# Mutating a minibinder against a TraR/DksA family regulator

An isoleucine sits on a short strand of the target, in a site flanked by helices rich in acidic side chains. The target is a TraR/DksA family transcriptional regulator from Mesorhizobium, possibly a single domain of it, and the starting design was a 91-residue minibinder.

Target sequence: MDWRTNLIANHKAEIARLREEIRQEQENPGEIGSTMPDGTRVSLSDEIIADNLRMIATLEAIIARAEAGD

Starting binder: GPVPVTTTIRIRVDPDGRGVEITATVRFPDGSELEVTLRLPRRVSRVRIRLRLVLDEPPRTPDDYHAFARYVARRLLRAYRALVAAEEAAQ

Predicted complex (target, then binder):
């Protein structure tokens, strides 16, 4: 049925978006920072790339399970 | 359930016109504030961003605030990049 195909396609599309976000950040590094409620200042640039990589790995695992019939 | 937060977006174009600073300030119900700032090359003539942020539980630990800051930064980046894509498509 189409539900499995739609799941795989949707996750593949999100993976492509996440990879493009990583590429854009690496080619044109922005300064991304935050001031926490306690006044602490943090840089988020590397953490956002790391988050994207973790999300990609999670989606790839979901796709692999769906393709295997799990 | 959803935690009500107040979000304010401030846009500042650099004096040379080549960069833009986008700042989101999020106020939580307990009065605490989180600020996220992006400094990006200016690729659109007009920057207008409005965010609807989703938070299911109040942040409790410094790690919770840090994770929410990354979420806000992602939402700002995606919004800005969507504006860039739309302007490029219109040319």
């Amino acid at each position: 049925m189409d539900w499995r195909t739609n799941l795989i396609a949707n996750h593949k599309a999100e993976i492509a978006r996440l990879r493009e976000e990583i590429r854009q950040e690496q080619e044109n590094p922005g300064e991304i920072g935050s001031t926490m409620p306690d006044g602490t200042r943090v840089s988020l640039s590397d953490e956002i790339i790391a988050d994207n990589l973790r999300m990609i790995a999670t989606l790839e695992a979901i796709i692999a399970r769906a393709e295997a019939g799990d | 359930g959803p935690v009500p937060v107040t979000t304010t977006i401030r846009i500042r174009v650099d004096p040379d016109g080549r960069g833009v600073e986008i700042t989101a300030t999020v106020r939580f119900p307990d009065g605490s504030e989180l600020e996220v700032t992006l400094r990006l090359p200016r690729r659109v003539s007009r920057v207008r961003i409005r965010l609807r942020l989703v938070l299911d539980e109040p942040p409790r630990t410094p790690d919770d605030y840090h994770a929410f800051a990354r979420y806000v930064a992602r939402r700002l980046l995606r919004a800005y990049r969507a504006l860039v894509a739309a302007e490029e498509a219109a040319q």

All structures here were predicted, and every reported effect comes from a computed assessment of the interface, not a measurement.

In the starting model, the binder's third strand paired with the target's backbone at Glu31, Gly33 and Thr35. Binder Leu38 and Leu77 lay against that isoleucine, target Ile32, while arginines on the binder's helix reached toward the acidic surface. Each trial mutated the current lead, meaning the best binder so far.

## Trial 1: Val13Pro, Asp63Glu, His66Arg

Val13Pro, Asp63Glu and His66Arg left computed binding about the same. Binder positions 13 and 63 had no steady contact before or after. On the helix, Arg66 replaced histidine's hydrogen bond to target Glu47 with a salt bridge but lost contact with target Met36, possibly an even trade. The starting design remained the current lead.

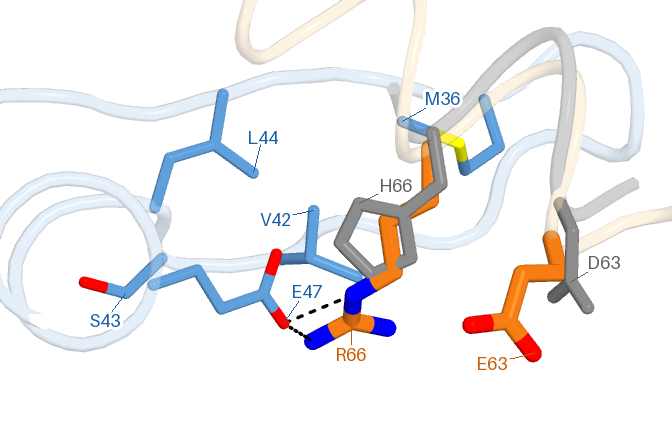
His66Arg and Asp63Glu with target Met36, Val42 and Glu47, showing old side chains in gray, new ones in orange and target residues in blue. In every panel, a dashed line is a polar contact in that particular model; the discussion ignores those that don't recur across predictions.

## Trial 2: Tyr65Arg, Arg70Gln, Arg74Met

With Tyr65Arg, Arg70Gln and Arg74Met, the design was predicted to bind far worse, and it could not be placed reliably. On the binder's helix, Tyr65 had rested on target Pro37, Arg70 had paired with target Glu47 and Asp51, and Arg74 with target Glu21. Removing positive charges opposite those acids plausibly hurt, though losing the aromatic ring may also have contributed.

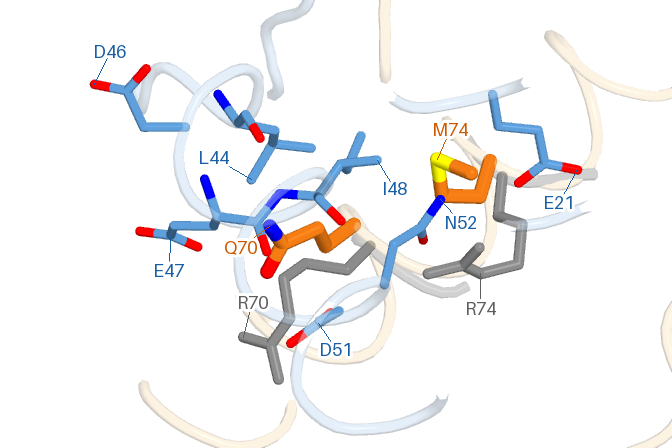
Arg70Gln and Arg74Met laid onto the earlier pose, with target Glu21, Glu47, Asp51 and Asn52.

## Trial 3: Leu34Asn, Glu35Gln, Leu77Phe

Computed binding fell sharply with Leu34Asn, Glu35Gln and Leu77Phe. No dependable complex emerged, so only the old contacts offer clues. Binder Leu34 had covered target Met36, Glu35 had joined the strand pairing, and Leu77 had touched target Ile32 and Ile48. Polar asparagine may be a poor partner for methionine, but its effect was not isolated.

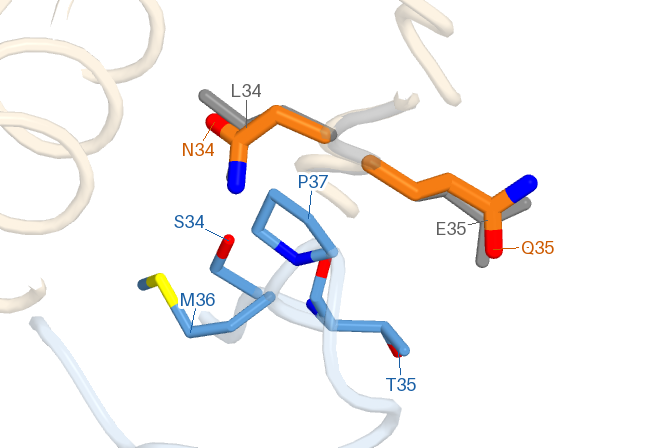
Leu34Asn and Glu35Gln superimposed on the earlier pose, beside target Ser34, Thr35 and Met36.

## Trial 4: Thr8Glu, Val13Pro, His66Arg

Combining Thr8Glu, Val13Pro and His66Arg made no appreciable difference to predicted binding. Positions 8 and 13, on the binder's first strand, made no lasting contact. Binder Arg66 again touched target Val42 and formed a salt bridge with target Glu47, suggesting that histidine and arginine serve about equally here. The mutations were not kept.

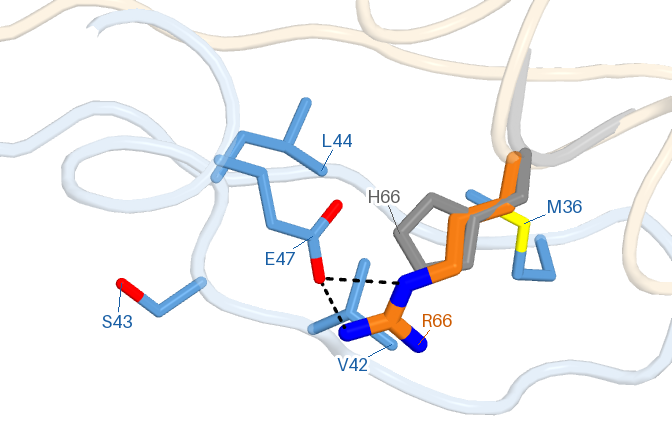
His66Arg with target Met36, Val42 and Glu47.

## Trial 5: Thr37Asn, Ala69Phe, Arg78His

The variant carrying Thr37Asn, Ala69Phe and Arg78His was predicted to bind much worse, and its placement was uncertain. Binder Ala69 had only grazed target Ser34, Met36 and Leu44, perhaps leaving no room for a ring. Histidine, shorter and mostly neutral, would struggle to replace Arg78's salt bridges to target Glu14 and Glu21. Binder Thr37 had bonded to target Gly33 through its backbone, which asparagine could also do.

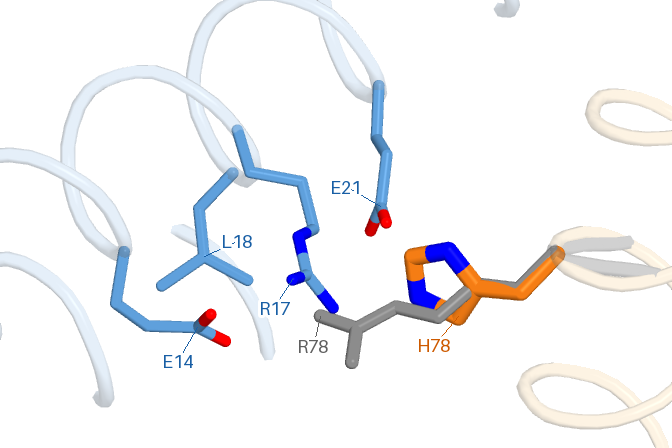
Arg78His laid onto the earlier pose, with target Glu14, Arg17 and Glu21.

## Trial 6: Thr37Asn, Arg43Lys, Arg81Leu

Computed binding went up with Thr37Asn, Arg43Lys and Arg81Leu, and this variant became the current lead. Binder Asn37 kept the backbone bond to target Gly33 and added a hydrogen bond to target Arg41. On the helix, Leu81 gave up arginine's polar bonds to target Gln24 and Glu25 and settled against target Glu20, Glu21 and Gln24, whose carbon stems can suit a nonpolar neighbor.

Binder Lys43, in a loop, came near the like charge of target Arg23. Elsewhere, binder Leu40 and Pro41 gained contacts while Leu77 left target Ile32, so no single change can take the credit.

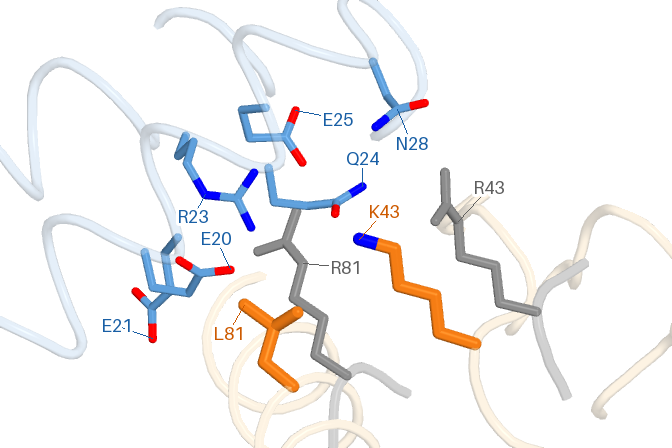
Arg81Leu and Arg43Lys with target Glu20, Glu21, Arg23 and Gln24.

## Trial 7: Val36His, Leu38Phe, Ala73Arg

Val36His, Leu38Phe and Ala73Arg sent computed binding far down. The new contacts alone do not explain it: binder His36 bonded to target Ser34, Phe38 stayed on target Ile32, and Arg73 reached target Glu25 and Ser45. However, binder Glu35 lost its backbone bond to target Ser34, and binder Leu40 and Pro41 lost their packing. The added bulk may have disturbed the strand pairing.

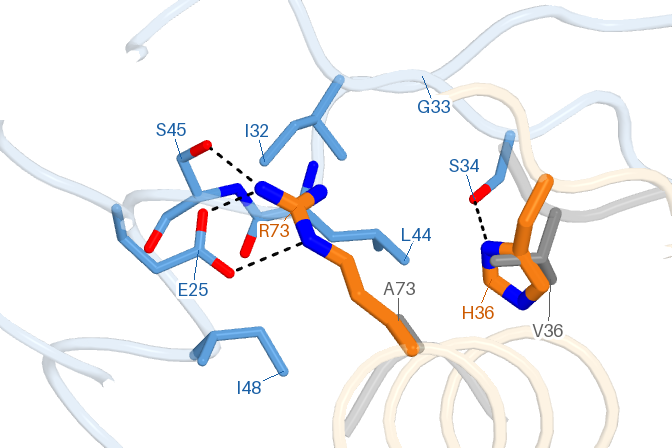
Ala73Arg and Val36His with target Glu25, Ile32, Ser34 and Ser45.

## Trial 8: Glu33Asn, Arg39Leu, Leu77Tyr

With Glu33Asn, Arg39Leu and Leu77Tyr, the design was predicted to bind better, and all three were carried into the current lead. Binder Leu77 had touched target Glu21. Tyrosine kept that contact, extended to target Glu25 and hydrogen-bonded to its backbone, plausibly using both ring and hydroxyl.

On the binder's strand, Leu39 preserved the backbone bond and packing with target Glu31, while position 33 stayed peripheral. Binder Ala73 also closed against target Ile48, although Asn37 lost its bond to target Arg41.

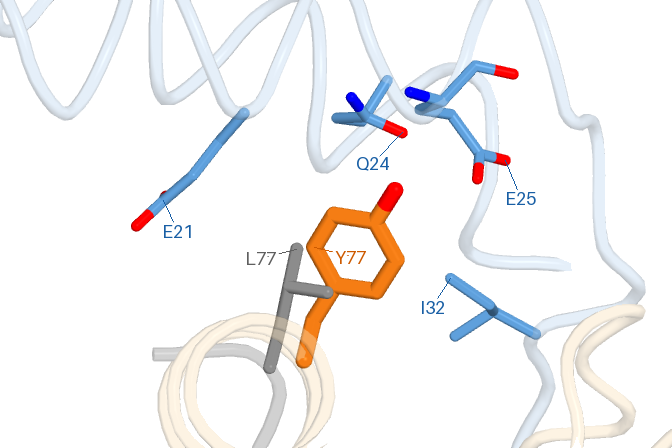
Leu77Tyr with target Glu21, Gln24, Glu25 and Ile32.

## Trial 9: Asn37Thr, Leu39Tyr, Tyr77Leu

A large drop in computed binding followed Asn37Thr, Leu39Tyr and Tyr77Leu. Binder positions 37 and 39 kept their backbone bonds, but Leu77 no longer reached target Glu25, and Ala73 slipped off target Ile48. Losing the tyrosine at 77 is the most visible explanation, though the strand mutations may have added to the cost.

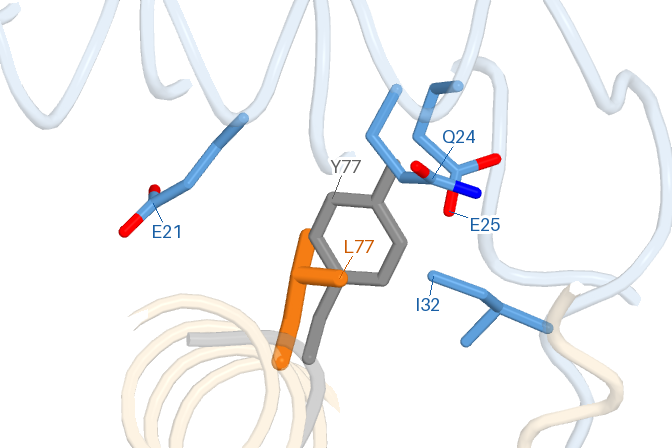
Tyr77Leu with target Glu21, Gln24, Glu25 and Ile32.

## Trial 10: Tyr65His, Ala73Lys, Arg78Gln

Tyr65His, Ala73Lys and Arg78Gln gave a design predicted to bind far worse, with no trustworthy arrangement on the target. Lysine may have crowded the spot where binder Ala73 met target Ile48. Neutral glutamine could not reproduce Arg78's salt bridges to target Glu14 and Glu21, and histidine offered target Pro37 a smaller ring.

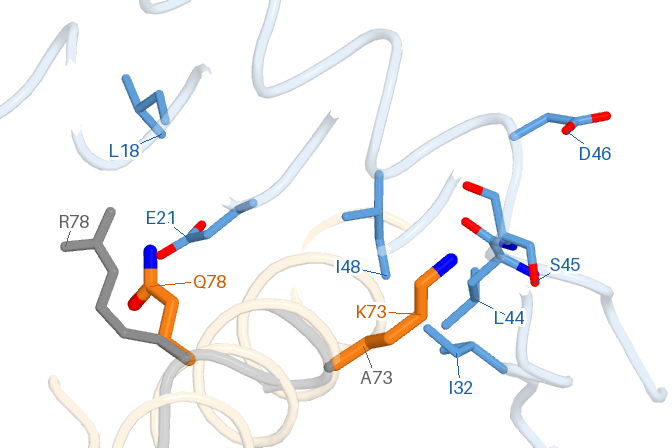
Ala73Lys and Arg78Gln overlaid on the earlier pose, with target Glu21, Ile32 and Ile48.

## Trial 11: Leu34Met, Asn37Phe, Ala73Thr

Computed binding went down steeply with Leu34Met, Asn37Phe and Ala73Thr. Binder Phe37 spread over the target's strand and Thr73 touched target Ile32 as well as Ile48, but Met34 shifted from target Met36 to Pro37. Binder Tyr77 also lost its hold on target Glu25. The extra packing apparently came at the expense of more useful contacts.

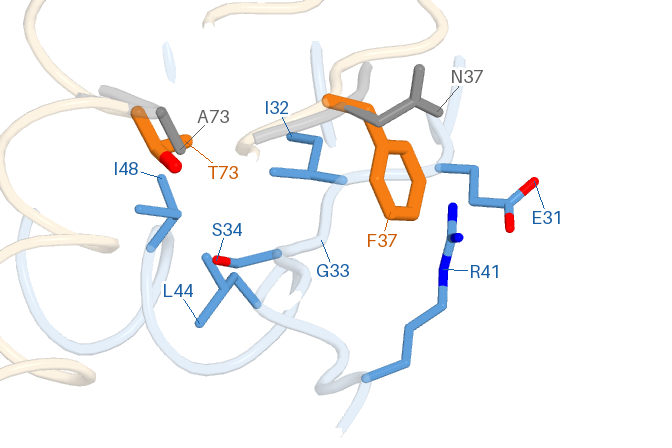
Asn37Phe and Ala73Thr with target Glu31, Ile32, Arg41 and Ile48.

## Trial 12: Leu34Phe, Glu35Asp, Leu81Val

Predicted binding held roughly steady with Leu34Phe, Glu35Asp and Leu81Val. Binder Phe34 kept contact with target Met36 and added Pro37, Asp35 retained the backbone bonds, and Val81 still lay against target Glu21 and Gln24. Each mutation preserved its position's chemical character, which probably explains the tolerance. The current lead was unchanged.

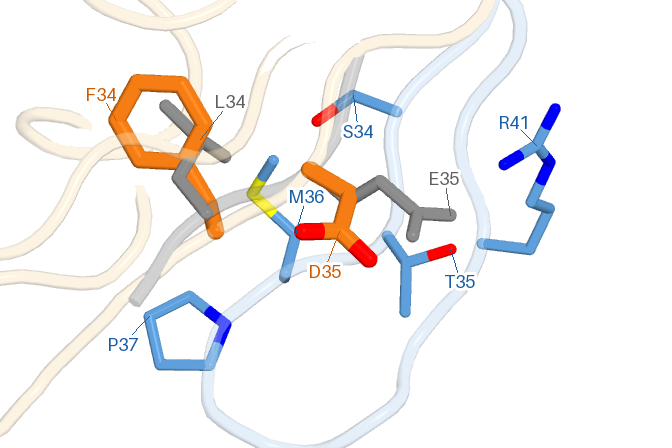
Glu35Asp and Leu34Phe with target Ser34, Thr35, Met36 and Pro37.

## Trial 13: Asn33Glu, Leu34Ile, Tyr77Leu

The design with Asn33Glu, Leu34Ile and Tyr77Leu was predicted to bind worse. Binder Glu33 only skimmed the target, Ile34 traded target Met36 for Pro37, and Leu77 again fell short of target Glu25. This second decline supports a role for Tyr77, although its removal was never tested alone.

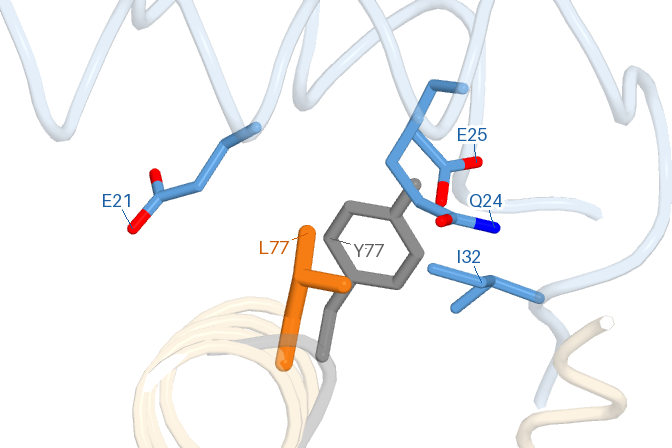
Tyr77Leu beside target Glu21, Gln24 and Glu25.

## Trial 14: Glu35Asn, Leu38Asn, Ala69Phe

Glu35Asn, Leu38Asn and Ala69Phe lowered computed binding greatly and left the complex poorly defined. Binder Leu38 had given target Ile32 a hydrophobic partner, a role asparagine fills badly. Phenylalanine at 69 may again have been too large. Binder Glu35 had bonded to target Ser34 and Thr35 through backbone interactions, so its side chain's part is unclear.

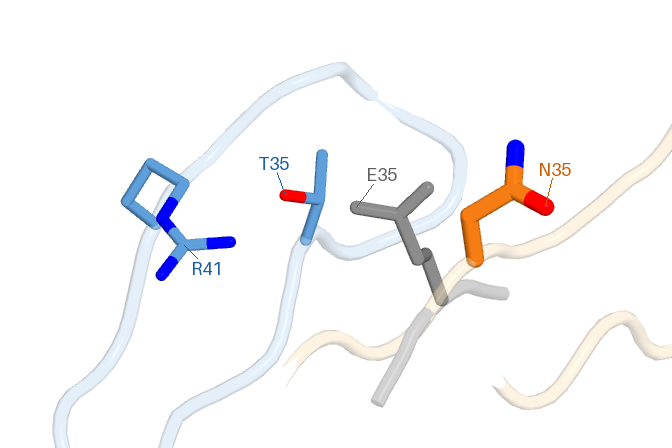
Glu35Asn laid onto the earlier pose, with target Thr35 and Arg41.

## Trial 15: Glu35Thr, Arg78Leu, Leu81Ser

After Glu35Thr, Arg78Leu and Leu81Ser, the design was predicted to bind much worse, and no reliable pose was found. Leucine removed the charge facing target Glu14 and Glu21, while serine offered little surface to target Glu21 and Gln24. Threonine usually suits strands, so the helix mutations seem the likelier causes.

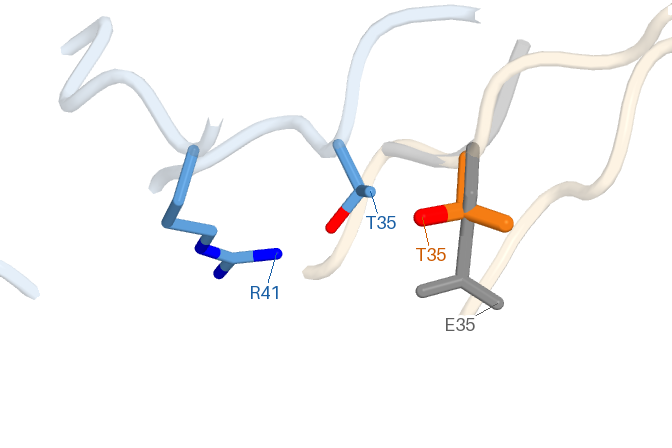
Glu35Thr with target Thr35 and Arg41.

## Trial 16: Leu38Gln, Leu40Met, Ala69Val

Computed binding dropped heavily with Leu38Gln, Leu40Met and Ala69Val, and the binder's position became uncertain. Glutamine put a polar group where leucine had met target Ile32, and even valine may be too bulky near target Ser34, Met36 and Leu44. Binder Leu40 had merely brushed target Gly30, making it a weaker suspect.

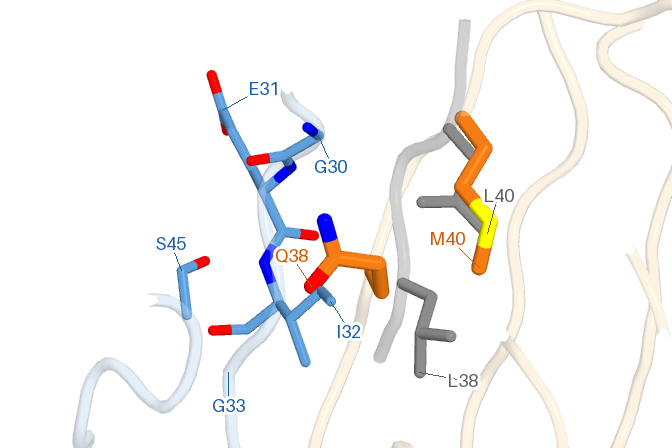
Leu38Gln and Leu40Met superimposed on the earlier pose, with target Gly30, Glu31 and Ile32.

## What this target wants from a binder

The best design came from trial 8 and was predicted to bind far better than the start, with a confidently modelled interface. It carried Glu33Asn, Thr37Asn, Arg39Leu, Arg43Lys, Leu77Tyr and Arg81Leu.

Final binder: GPVPVTTTIRIRVDPDGRGVEITATVRFPDGSNLEVNLLLPRKVSRVRIRLRLVLDEPPRTPDDYHAFARYVARRLYRAYLALVAAEEAAQ

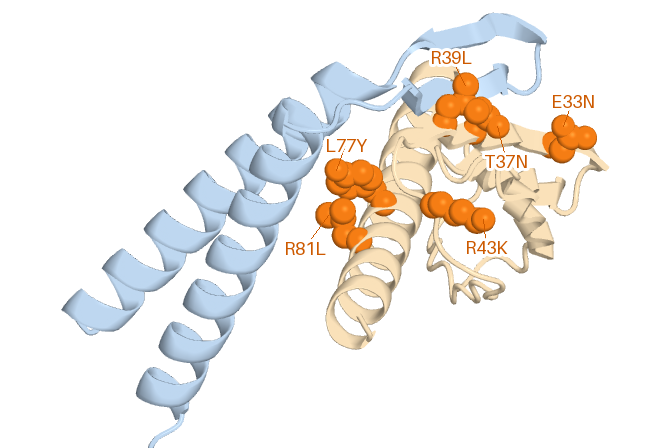
The final complex, with the target in pale blue, the binder in pale orange and side chains that differ from the start as orange spheres.

The predictions favor a binder strand whose positions 35, 37 and 39 pair with the backbone of target Thr35, Gly33 and Glu31. Hydrophobic side chains support that pairing: leucine at 38 against target Ile32, and leucine or phenylalanine at 34 against target Met36.

Along the binder's helix, they favor Tyr65 on target Pro37, histidine or arginine at 66 beside target Glu47, Arg70 facing target Glu47 and Asp51, and Arg78 facing target Glu14 and Glu21. The acidic surface also accepts uncharged partners, with tyrosine at 77 reaching target Glu25 and leucine or valine at 81 lying on target Glu21 and Gln24.

Because mutations came in groups, these preferences remain inferences. The predictions argue against enlarging binder Ala69 or Ala73, putting polar residues at 34 or 38, and removing Tyr77 or the helix's salt bridges. Extra contacts brought no computed benefit when they came with a loosened strand pairing or the loss of the tyrosine's hydrogen bond.